# Design review: a nanobody against a Lactobacillales prealbumin-like fold protein

The target, from a prealbumin-like fold domain-containing protein of Lactobacillales: KTGSVVLNKTDGDTGKTLAGAVFDLYKKNGTKIASGLTTDAKGQIKVNDLKPGDYYFVETAAPAGYELNDSKLNFTVELQTTAKVATVSATNAEKTGSVVLNKTDSD

The starting binder, a 117-residue nanobody (VHH): QLQLVESGGGLVQAGGSLRLSCTASGSVDDMGWFRQGPGKEREFVAVISRDESVIYYVDSVKGRFTISRDNAKNTLYLQMNSLKSEDTAVYYCAAWGFFGGMGTAYWGKGTRVTVSS

Predicted structure:
């Protein structure tokens, strides 16, 4: 009667897992379920005991050196899929600096 | 309630070393260090998984800081060498566990590190 979700957080360019990203979790109607959910050493947030329905995550703090991406990350928990864990992917882009791009020693 | 108690902070001159400790009141999964410098947002420093198979650091501390843990003592460590003024911050211990079906990060009150030049 309940389901679960795993959010997986990575660098959008390299695929490196990112700990320390902070998210809030909402029902589709905007009701906040949880706040301050933080990605762990494997870049994951796990939430169990969700009733079937539509939800979304919103990032509230990006890892240092990364641009915040506060887009809604939607997912659905379905009643009929026992053992199935909903999966959400989230990515951040590194903050850019022009100095790195012009170094001659990278040739 | 799970409690995390940090220790080992203090005033140190640039180039010096400090070792931080954090003891959890019970068994935890992953653990890590975060820090908040003056006027800055809290940032990730380092993380270590329970089985110690996953360890990584923010780039600015690689080669200078070493994270480790002693699961028998529920204790997390951060060895900080070659300290720079930029490392000045309150350092927070973090631990992950489940509460109410949610993977939850628990936080200590922090220990202050001041690096003077």
């Amino acid at each position: 009667k309940t389901g679960s979700v795993v959010l997986n957080k990575t660098d959008g360019d390299t695929g490196k897992t990112l700990a320390g990203a902070v998210f809030d979790l909402y029902k589709k109607n905007g009701t906040k379920i949880a706040s301050g959910l933080t990605t762990d050493a494997k870049g994951q947030i796990k939430v169990n005991d969700l009733k079937p329905g539509d939800y979304y995550f919103v990032e509230t703090a990006a890892p240092a050196g990364y641009e915040l991406n506060d887009s809604k990350l939607n997912f659905t928990v379905e009643l009929q899929t026992t053992a199935k864990v909903a999966t959400v992917s989230a990515t951040n882009a590194e903050k850019t600096g022009s100095v790195v791009l012009n170094k001659t020693d990278s040739d | 309630q799970l409690q995390l108690v940090e220790s080992g902070g203090g005033l140190v001159q640039a180039g010096g070393s400090l070792r931080l400790s954090c003891t959890a009141s019970g068994s935890v999964d992953d653990m890590g260090w975060f820090r908040q410098g003056p006027g800055k947002e809290r940032e990730f420093v380092a993380v270590i998984s329970r089985d110690e198979s996953v360890i990584y650091y923010v780039d600015s501390v690689k080669g200078r800081f070493t994270i480790s843990r002693d699961n028998a003592k529920n204790t997390l460590y951060l060895q900080m060498n070659s300290l720079k003024s930029e490392d000045t911050a309150v350092y927070y211990c973090a631990a992950w566990g489940f509460f109410g079906g949610m993977g939850t990060a628990y936080w200590g009150k922090g220990t202050r590190v001041t690096v003077s030049s």

The site centers on two stretches of target strand, Leu37 to Asp40 and Gln44 to Asp49, and the loop between them. In the starting design, binder Gly101 and Gly103 form main-chain hydrogen bonds with target Asn48 and Lys46, and binder Trp96 lies along target Thr38 to Asp40. Binder Asp30, Val47 and Val54 gather around target Ala41, while binder Phe34 and Phe44 meet target Gly20 and Ala19.

All structures and binding changes here are computed predictions, not laboratory measurements. Numbering is sequential along each chain and follows no antibody scheme. Each round mutates the incumbent, the best binder up to that point.

1. M102Y, computed against the starting design, is strongly negative for binding. Binder Met102 rests against target Ile33 and Ala34, and with tyrosine there the binder has no reliable placement. A flexible aliphatic chain probably fits this hydrophobic patch in a way that a rigid ring with a polar tip cannot.

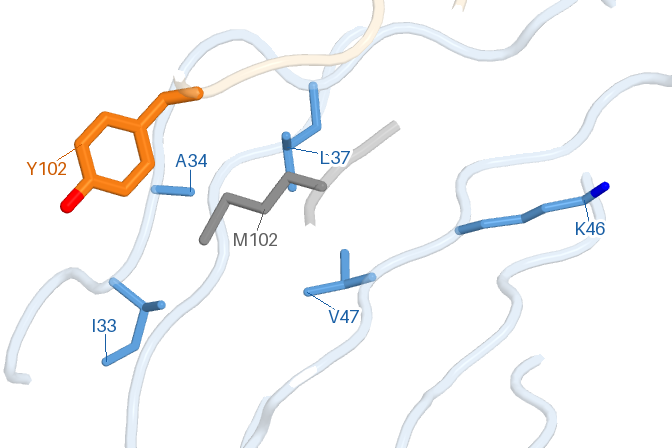
M102Y laid onto the earlier pose, with the old side chain in gray, the new one in orange, and target residues including Ile33, Ala34 and Leu37 in blue. Each close-up shows one of several predicted models, with close polar atoms joined by dashes; some don't hold up in repeat predictions, and the text doesn't count them.

2. D30Y/F98H is predicted to be a sharply affinity-reducing change. Binder Asp30 contacts target Asp40 and hydrogen-bonds to the backbone of Ala41, while binder Phe98 leans on target Lys46. The variant gives no trustworthy complex. Removing the like-charge pairing of the two aspartates might seem helpful, but any benefit appears outweighed, and the loss cannot be assigned to either mutation.

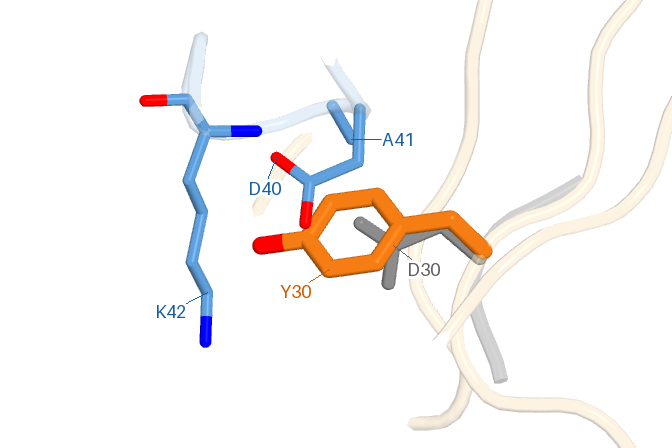
D30Y laid onto the earlier pose, with target Asp40, Ala41 and Lys42.

3. With the incumbent as the baseline, Y56R/G100S leaves predicted affinity about the same. Binder Tyr56 only grazes target Thr17 and Leu18, whereas Arg56 lies against Lys16 and hydrogen-bonds to Thr17. Binder Ser100 gives up the faint contact of Gly100 with target Asp49. Elsewhere, binder Asp30 gains a salt bridge to target Lys42 and binder Val47 reaches target Ala19, but binder Met102 leaves target Ala34. The gains and losses may cancel, and neither mutation is kept.

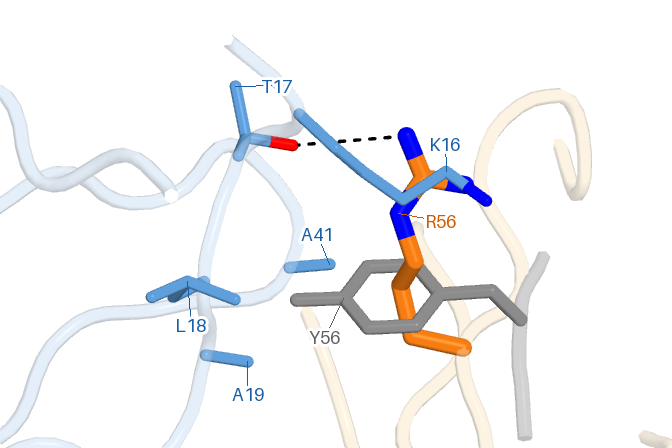
Y56R, with target Lys16, Thr17, Leu18 and Ala19.

4. S49R comes out strongly negative for computed binding. Binder Ser49 makes only light contact with target Ala41, and the arginine variant cannot be placed with confidence. With binder Val47 and Val54 already against that alanine, there may be too little room for a long, charged side chain.

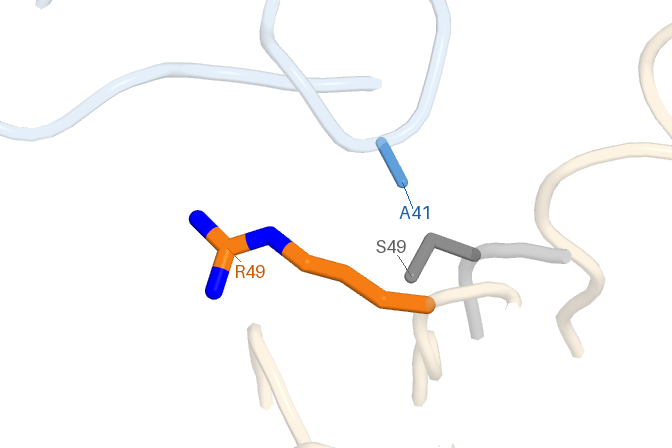
S49R, with target Ala41.

5. In the modelled complex, Y56H/M102I is a strongly affinity-enhancing change. Binder His56 hydrogen-bonds to target Thr17, which the tyrosine only skims. At binder position 102, contact shifts from target Ile33 and Ala34 to Leu37. A smaller polar ring plausibly suits the threonine, and a branched hydrocarbon the leucine, but neither mutation is tested alone. Both carry forward in the new incumbent.

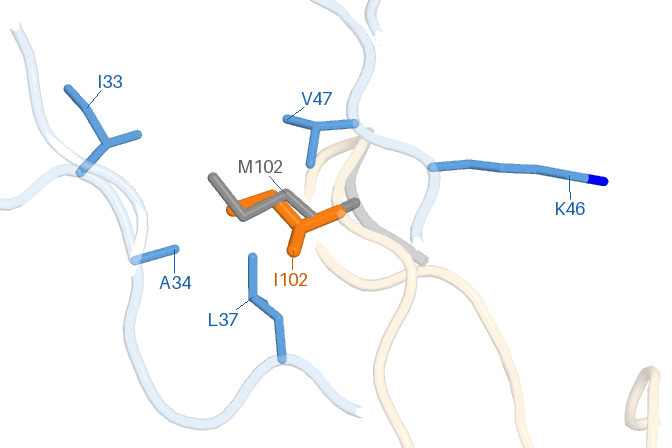
M102I, with target Ile33, Ala34 and Leu37.

6. Relative to this new incumbent, A105Y greatly lowers predicted affinity. The methyl group of binder Ala105 sits against target Thr38, and the tyrosine variant has no dependable binding geometry. The likely reason is that a space suited to a methyl group cannot take an aromatic ring.

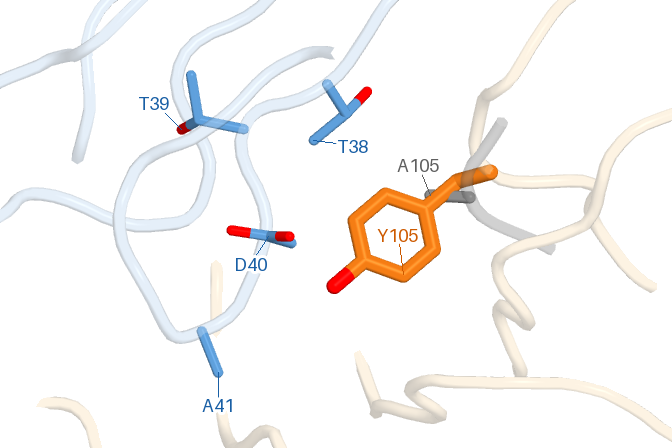
A105Y, with target Thr38, Thr39, Asp40 and Ala41.

7. Computed against the incumbent, S49G is strongly negative for binding. Binder Ser49 brushes target Ala41 and Lys42, while glycine holds no consistent contact. Binder Asp30 also stops packing against target Asp40, although binder Phe98 picks up target Asn48. These small shifts do not readily explain so large a loss. Serine may support the local shape of the binder, which glycine would loosen.

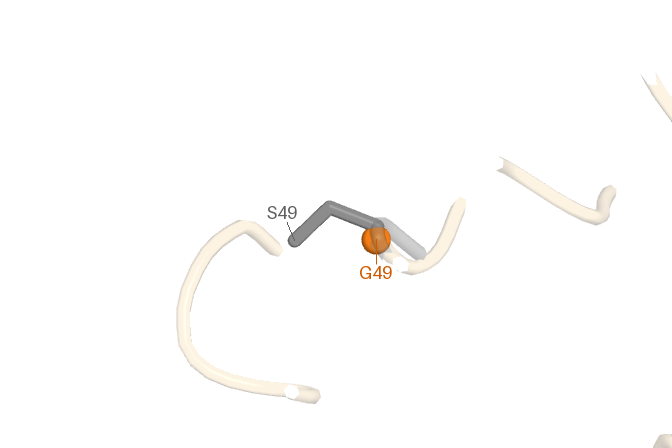
S49G, with the old binder laid onto the new pose and no target residue close enough to be drawn.

8. V54E is predicted to be an affinity-reducing change. Binder Val54 touches both target Ala41 and Lys42, whereas Glu54 keeps only the lysine contact. An acid beside a lysine looks attractive, yet no salt bridge appears. The variant seems to surrender a nonpolar contact without gaining a charge pair in return.

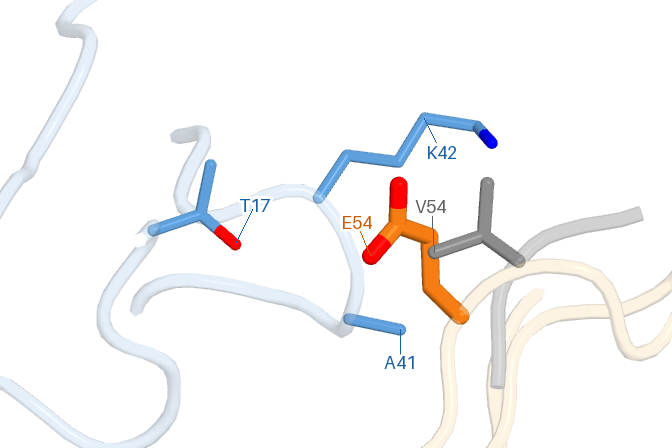
V54E, with target Thr17, Ala41 and Lys42.

9. Taking the incumbent as the baseline, V47Y/I102V lowers expected affinity by a wide margin. Binder Val47 contacts target Ala41 and binder Ile102 contacts target Leu37, but the variant has no convincing docked arrangement. Tyrosine could crowd the alanine, or the shorter valine could fall short of the leucine. This round cannot separate the two effects.

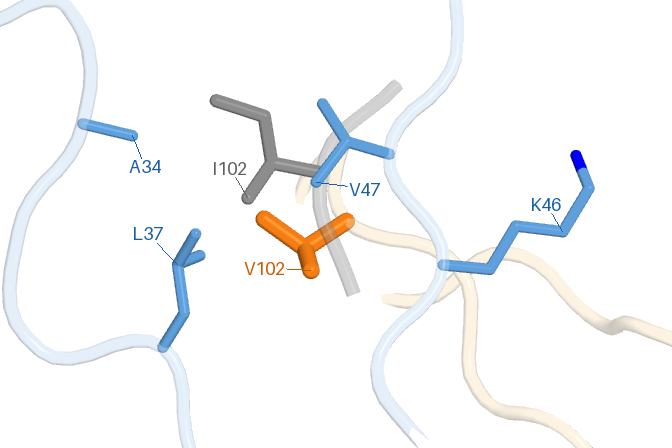
I102V, with target Ala34, Leu37, Lys46 and Val47.

10. G101R/A105S is heavily negative for computed binding. In the incumbent, binder Gly101 pairs its backbone with that of target Asn48, and binder Ala105 meets target Thr38. The variant's placement is too uncertain to read. Bulk at the glycine or polarity at the alanine could each be responsible.

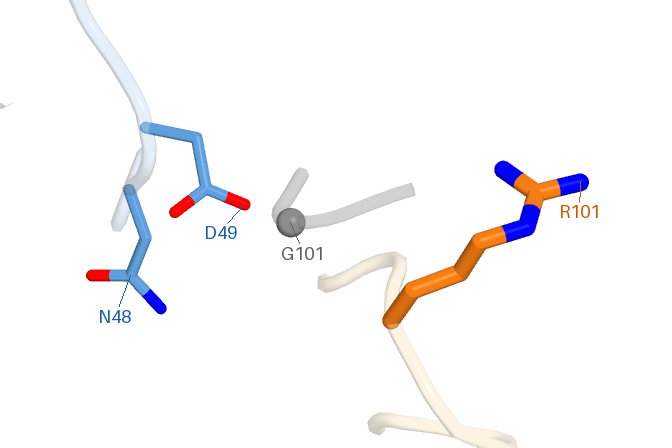
G101R laid onto the earlier pose, with target Asn48 and Asp49.

11. For the modelled complex, G101M is a strongly affinity-reducing change. The main-chain bond from binder Gly101 to target Asn48 can no longer be confirmed, because no reliable complex emerges. Methionine is uncharged and is the only mutation, which suggests that a bulky side chain is enough to disrupt this position.

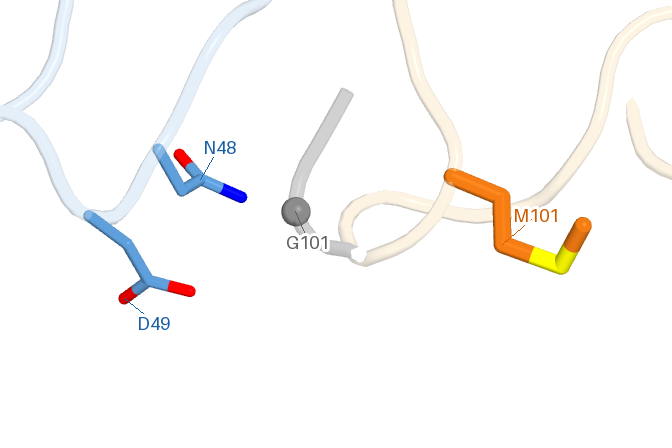
G101M laid onto the earlier pose, with target Asn48 and Asp49.

12. Against the incumbent, G100S sharply lowers predicted affinity. Binder Gly100 hardly reaches target Asp49, so direct contact does not explain why the serine variant lacks a credible pose. The loop may need a backbone conformation that favors glycine. The same mutation is part of the neutral pair in round 3, where the binder has Arg56 and Met102, so its cost may depend on the rest of the design.

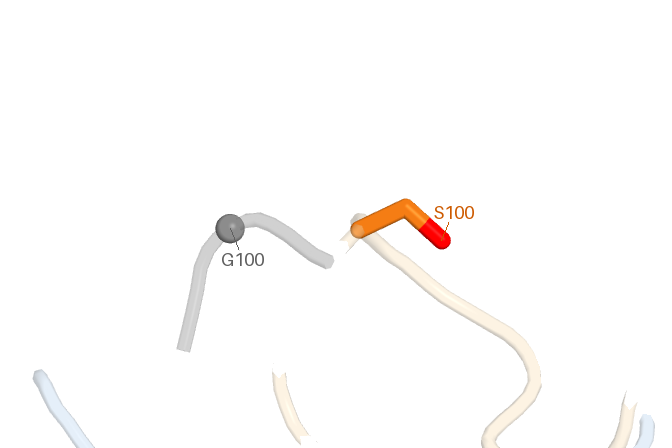
G100S laid onto the earlier pose, with no target residue close enough to be drawn.

13. G101H, computed against the incumbent, is strongly negative for binding. Where binder Gly101 bonds to the main chain of target Asn48, histidine leaves the whole placement in doubt. A polar ring fares like the flexible methionine, which points to a need for the small size or backbone freedom of glycine.

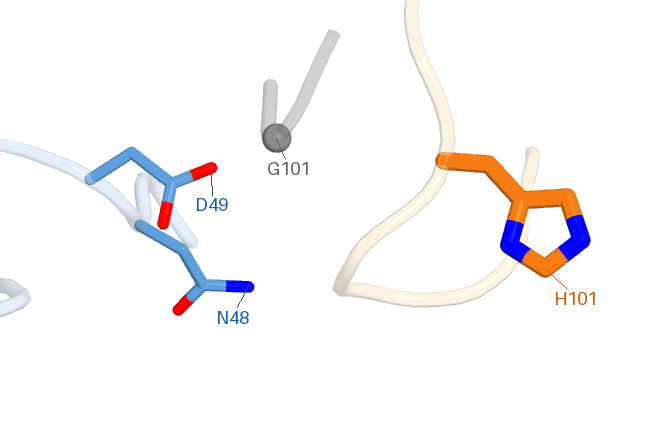
G101H laid onto the earlier pose, with target Asn48 and Asp49.

14. G103P is expected to be a severely affinity-reducing change. Binder Gly103 shares a backbone hydrogen bond with target Lys46, and the proline variant finds no well-defined position on the target. Proline has no amide hydrogen to donate and restricts backbone angles, and either property could spoil this strand-like pairing.

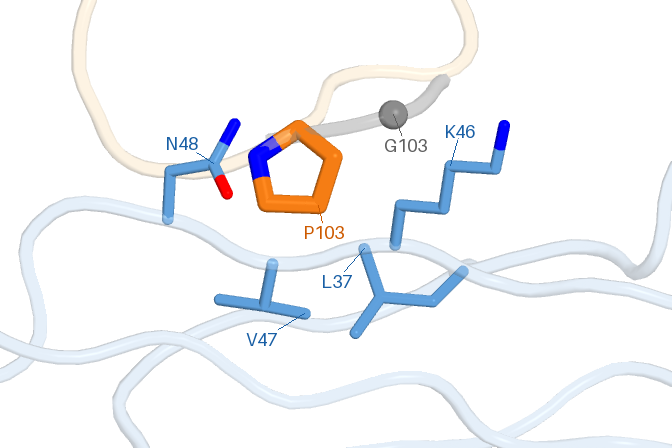
G103P, with target Leu37, Lys46, Val47 and Asn48.

15. With the incumbent as the baseline, G103D lowers predicted affinity. Binder Asp103 preserves the glycine's backbone bond to target Lys46 and adds packing against that residue, so a side chain can fit here. However, its carboxylate lands near target Asp40, and repulsion between the acids probably outweighs the added contact.

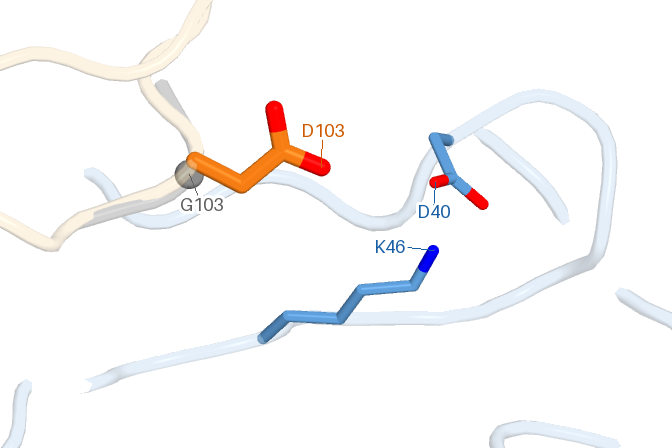
G103D, with target Asp40 and Lys46.

16. F98Q is strongly negative for computed binding. Binder Phe98 lies against target Lys46, while Gln98 makes only glancing contact with Lys46 and Asn48. Lysine has a long hydrocarbon stem beneath its charge, and a broad aromatic face likely covers it better than a flexible amide can.

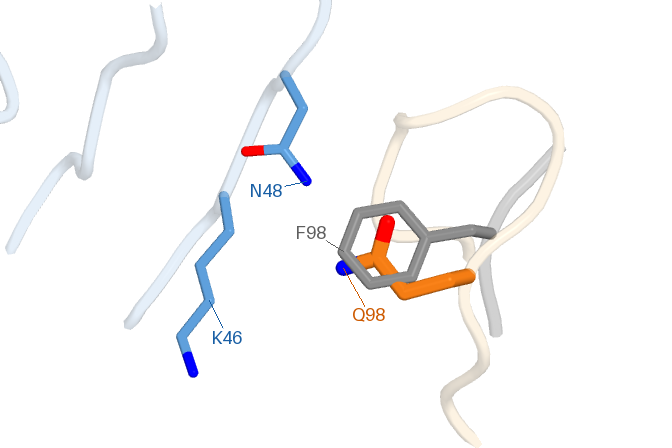
F98Q, with target Lys46 and Asn48.

17. V54F/G100S is modelled as a strongly affinity-reducing change. Binder Val54 sits against target Ala41 and Lys42, and binder Gly100 just reaches target Asp49. The variant cannot be positioned reliably. Since G100S alone produces a large predicted loss in this incumbent, the round says little about phenylalanine at position 54.

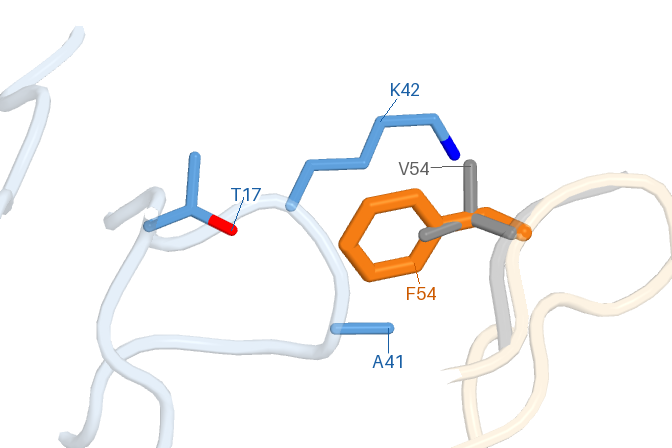
V54F laid onto the earlier pose, with target Thr17, Ala41 and Lys42.

18. Compared with the incumbent, D30I/S49G greatly lowers predicted affinity. Binder Asp30 contacts target Asp40 and bonds to the backbone of Ala41, while binder Ser49 lightly meets target Ala41 and Lys42. No dependable complex results. Isoleucine cannot form a side-chain hydrogen bond, but S49G is already costly alone, so the effect of D30I stays unresolved.

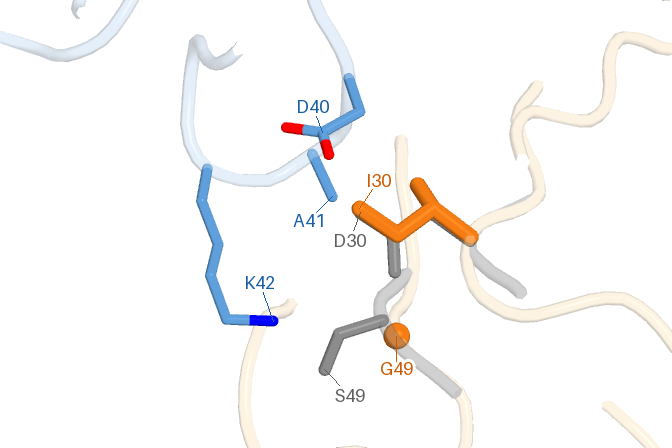
D30I/S49G laid onto the earlier pose, with target Asp40, Ala41 and Lys42.

19. Computed against the incumbent, G103Q is strongly positive for binding. Binder Gln103 keeps the glycine's main-chain bond to target Lys46, rests against target Asp40 and Lys46, and hydrogen-bonds to Asp40 and the backbone of target Gln44. Binder Asp30 also gains a salt bridge to target Lys42. The neutral amide probably succeeds by donating hydrogen bonds where aspartate presents a like charge. The mutation is kept.

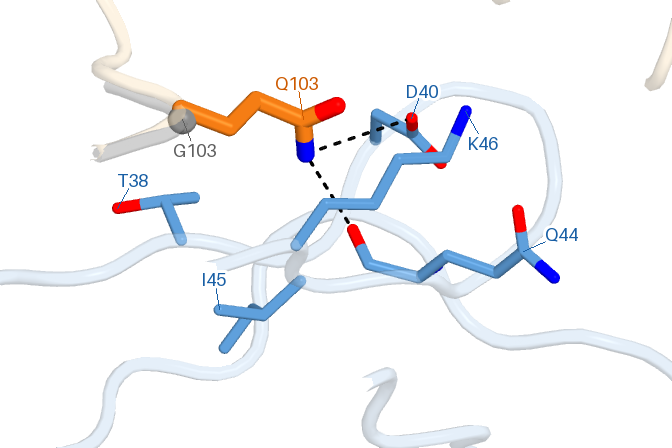
G103Q, with target Asp40, Gln44 and Lys46.

The best design overall is Y56H/M102I/G103Q, which has a confidently modelled interface and is predicted to bind far better than the start: QLQLVESGGGLVQAGGSLRLSCTASGSVDDMGWFRQGPGKEREFVAVISRDESVIHYVDSVKGRFTISRDNAKNTLYLQMNSLKSEDTAVYYCAAWGFFGGIQTAYWGKGTRVTVSS

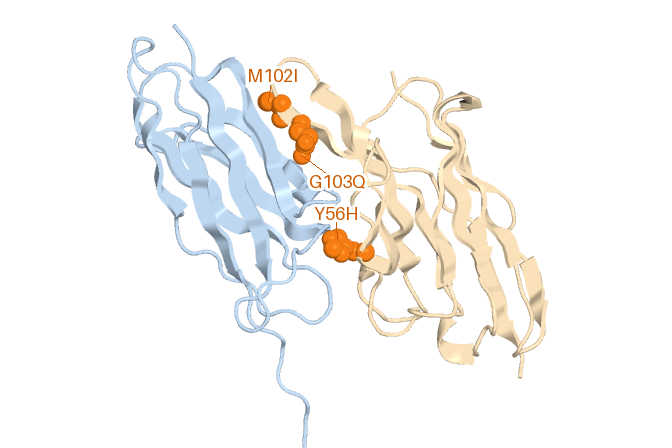
The whole final complex, with the target in pale blue, the binder in pale orange, and the side chains of Y56H/M102I/G103Q as orange spheres.

The predictions favor a binder that pairs its backbone with the target strand, through position 101 to target Asn48 and position 103 to target Lys46. They favor glycine at 101 and, in this design, at 100. At 103 they favor glutamine, a neutral hydrogen-bond donor long enough to reach target Asp40 and Gln44, and they disfavor aspartate and proline.

Around that pairing, the favored contacts are an aromatic ring at binder 98 against target Lys46 and a small side chain at binder 105 against target Thr38. Binder Trp96 bonds to the backbone of target Thr38 and covers Thr39 and Asp40, while binder Phe34 and Phe44 cover target Gly20 and Ala19, though none of the three is varied. Binder His56, bonded to target Thr17, and Ile102 are supported only as a pair. Position 102 appears to prefer an aliphatic chain to tyrosine, although its contact with target Leu37 is not evident in the final complex.

At the target's Ala41 and Lys42 loop, the predictions favor keeping binder Asp30 for its hydrogen bond and salt bridge, compact nonpolar side chains at 47 and 54, and serine at 49. They argue against glutamate at 54 and against either arginine or glycine at 49. They also caution against treating light contact as freedom to mutate, since binder Ser49 and Gly100 scarcely meet the target and replacing either can carry a large predicted cost.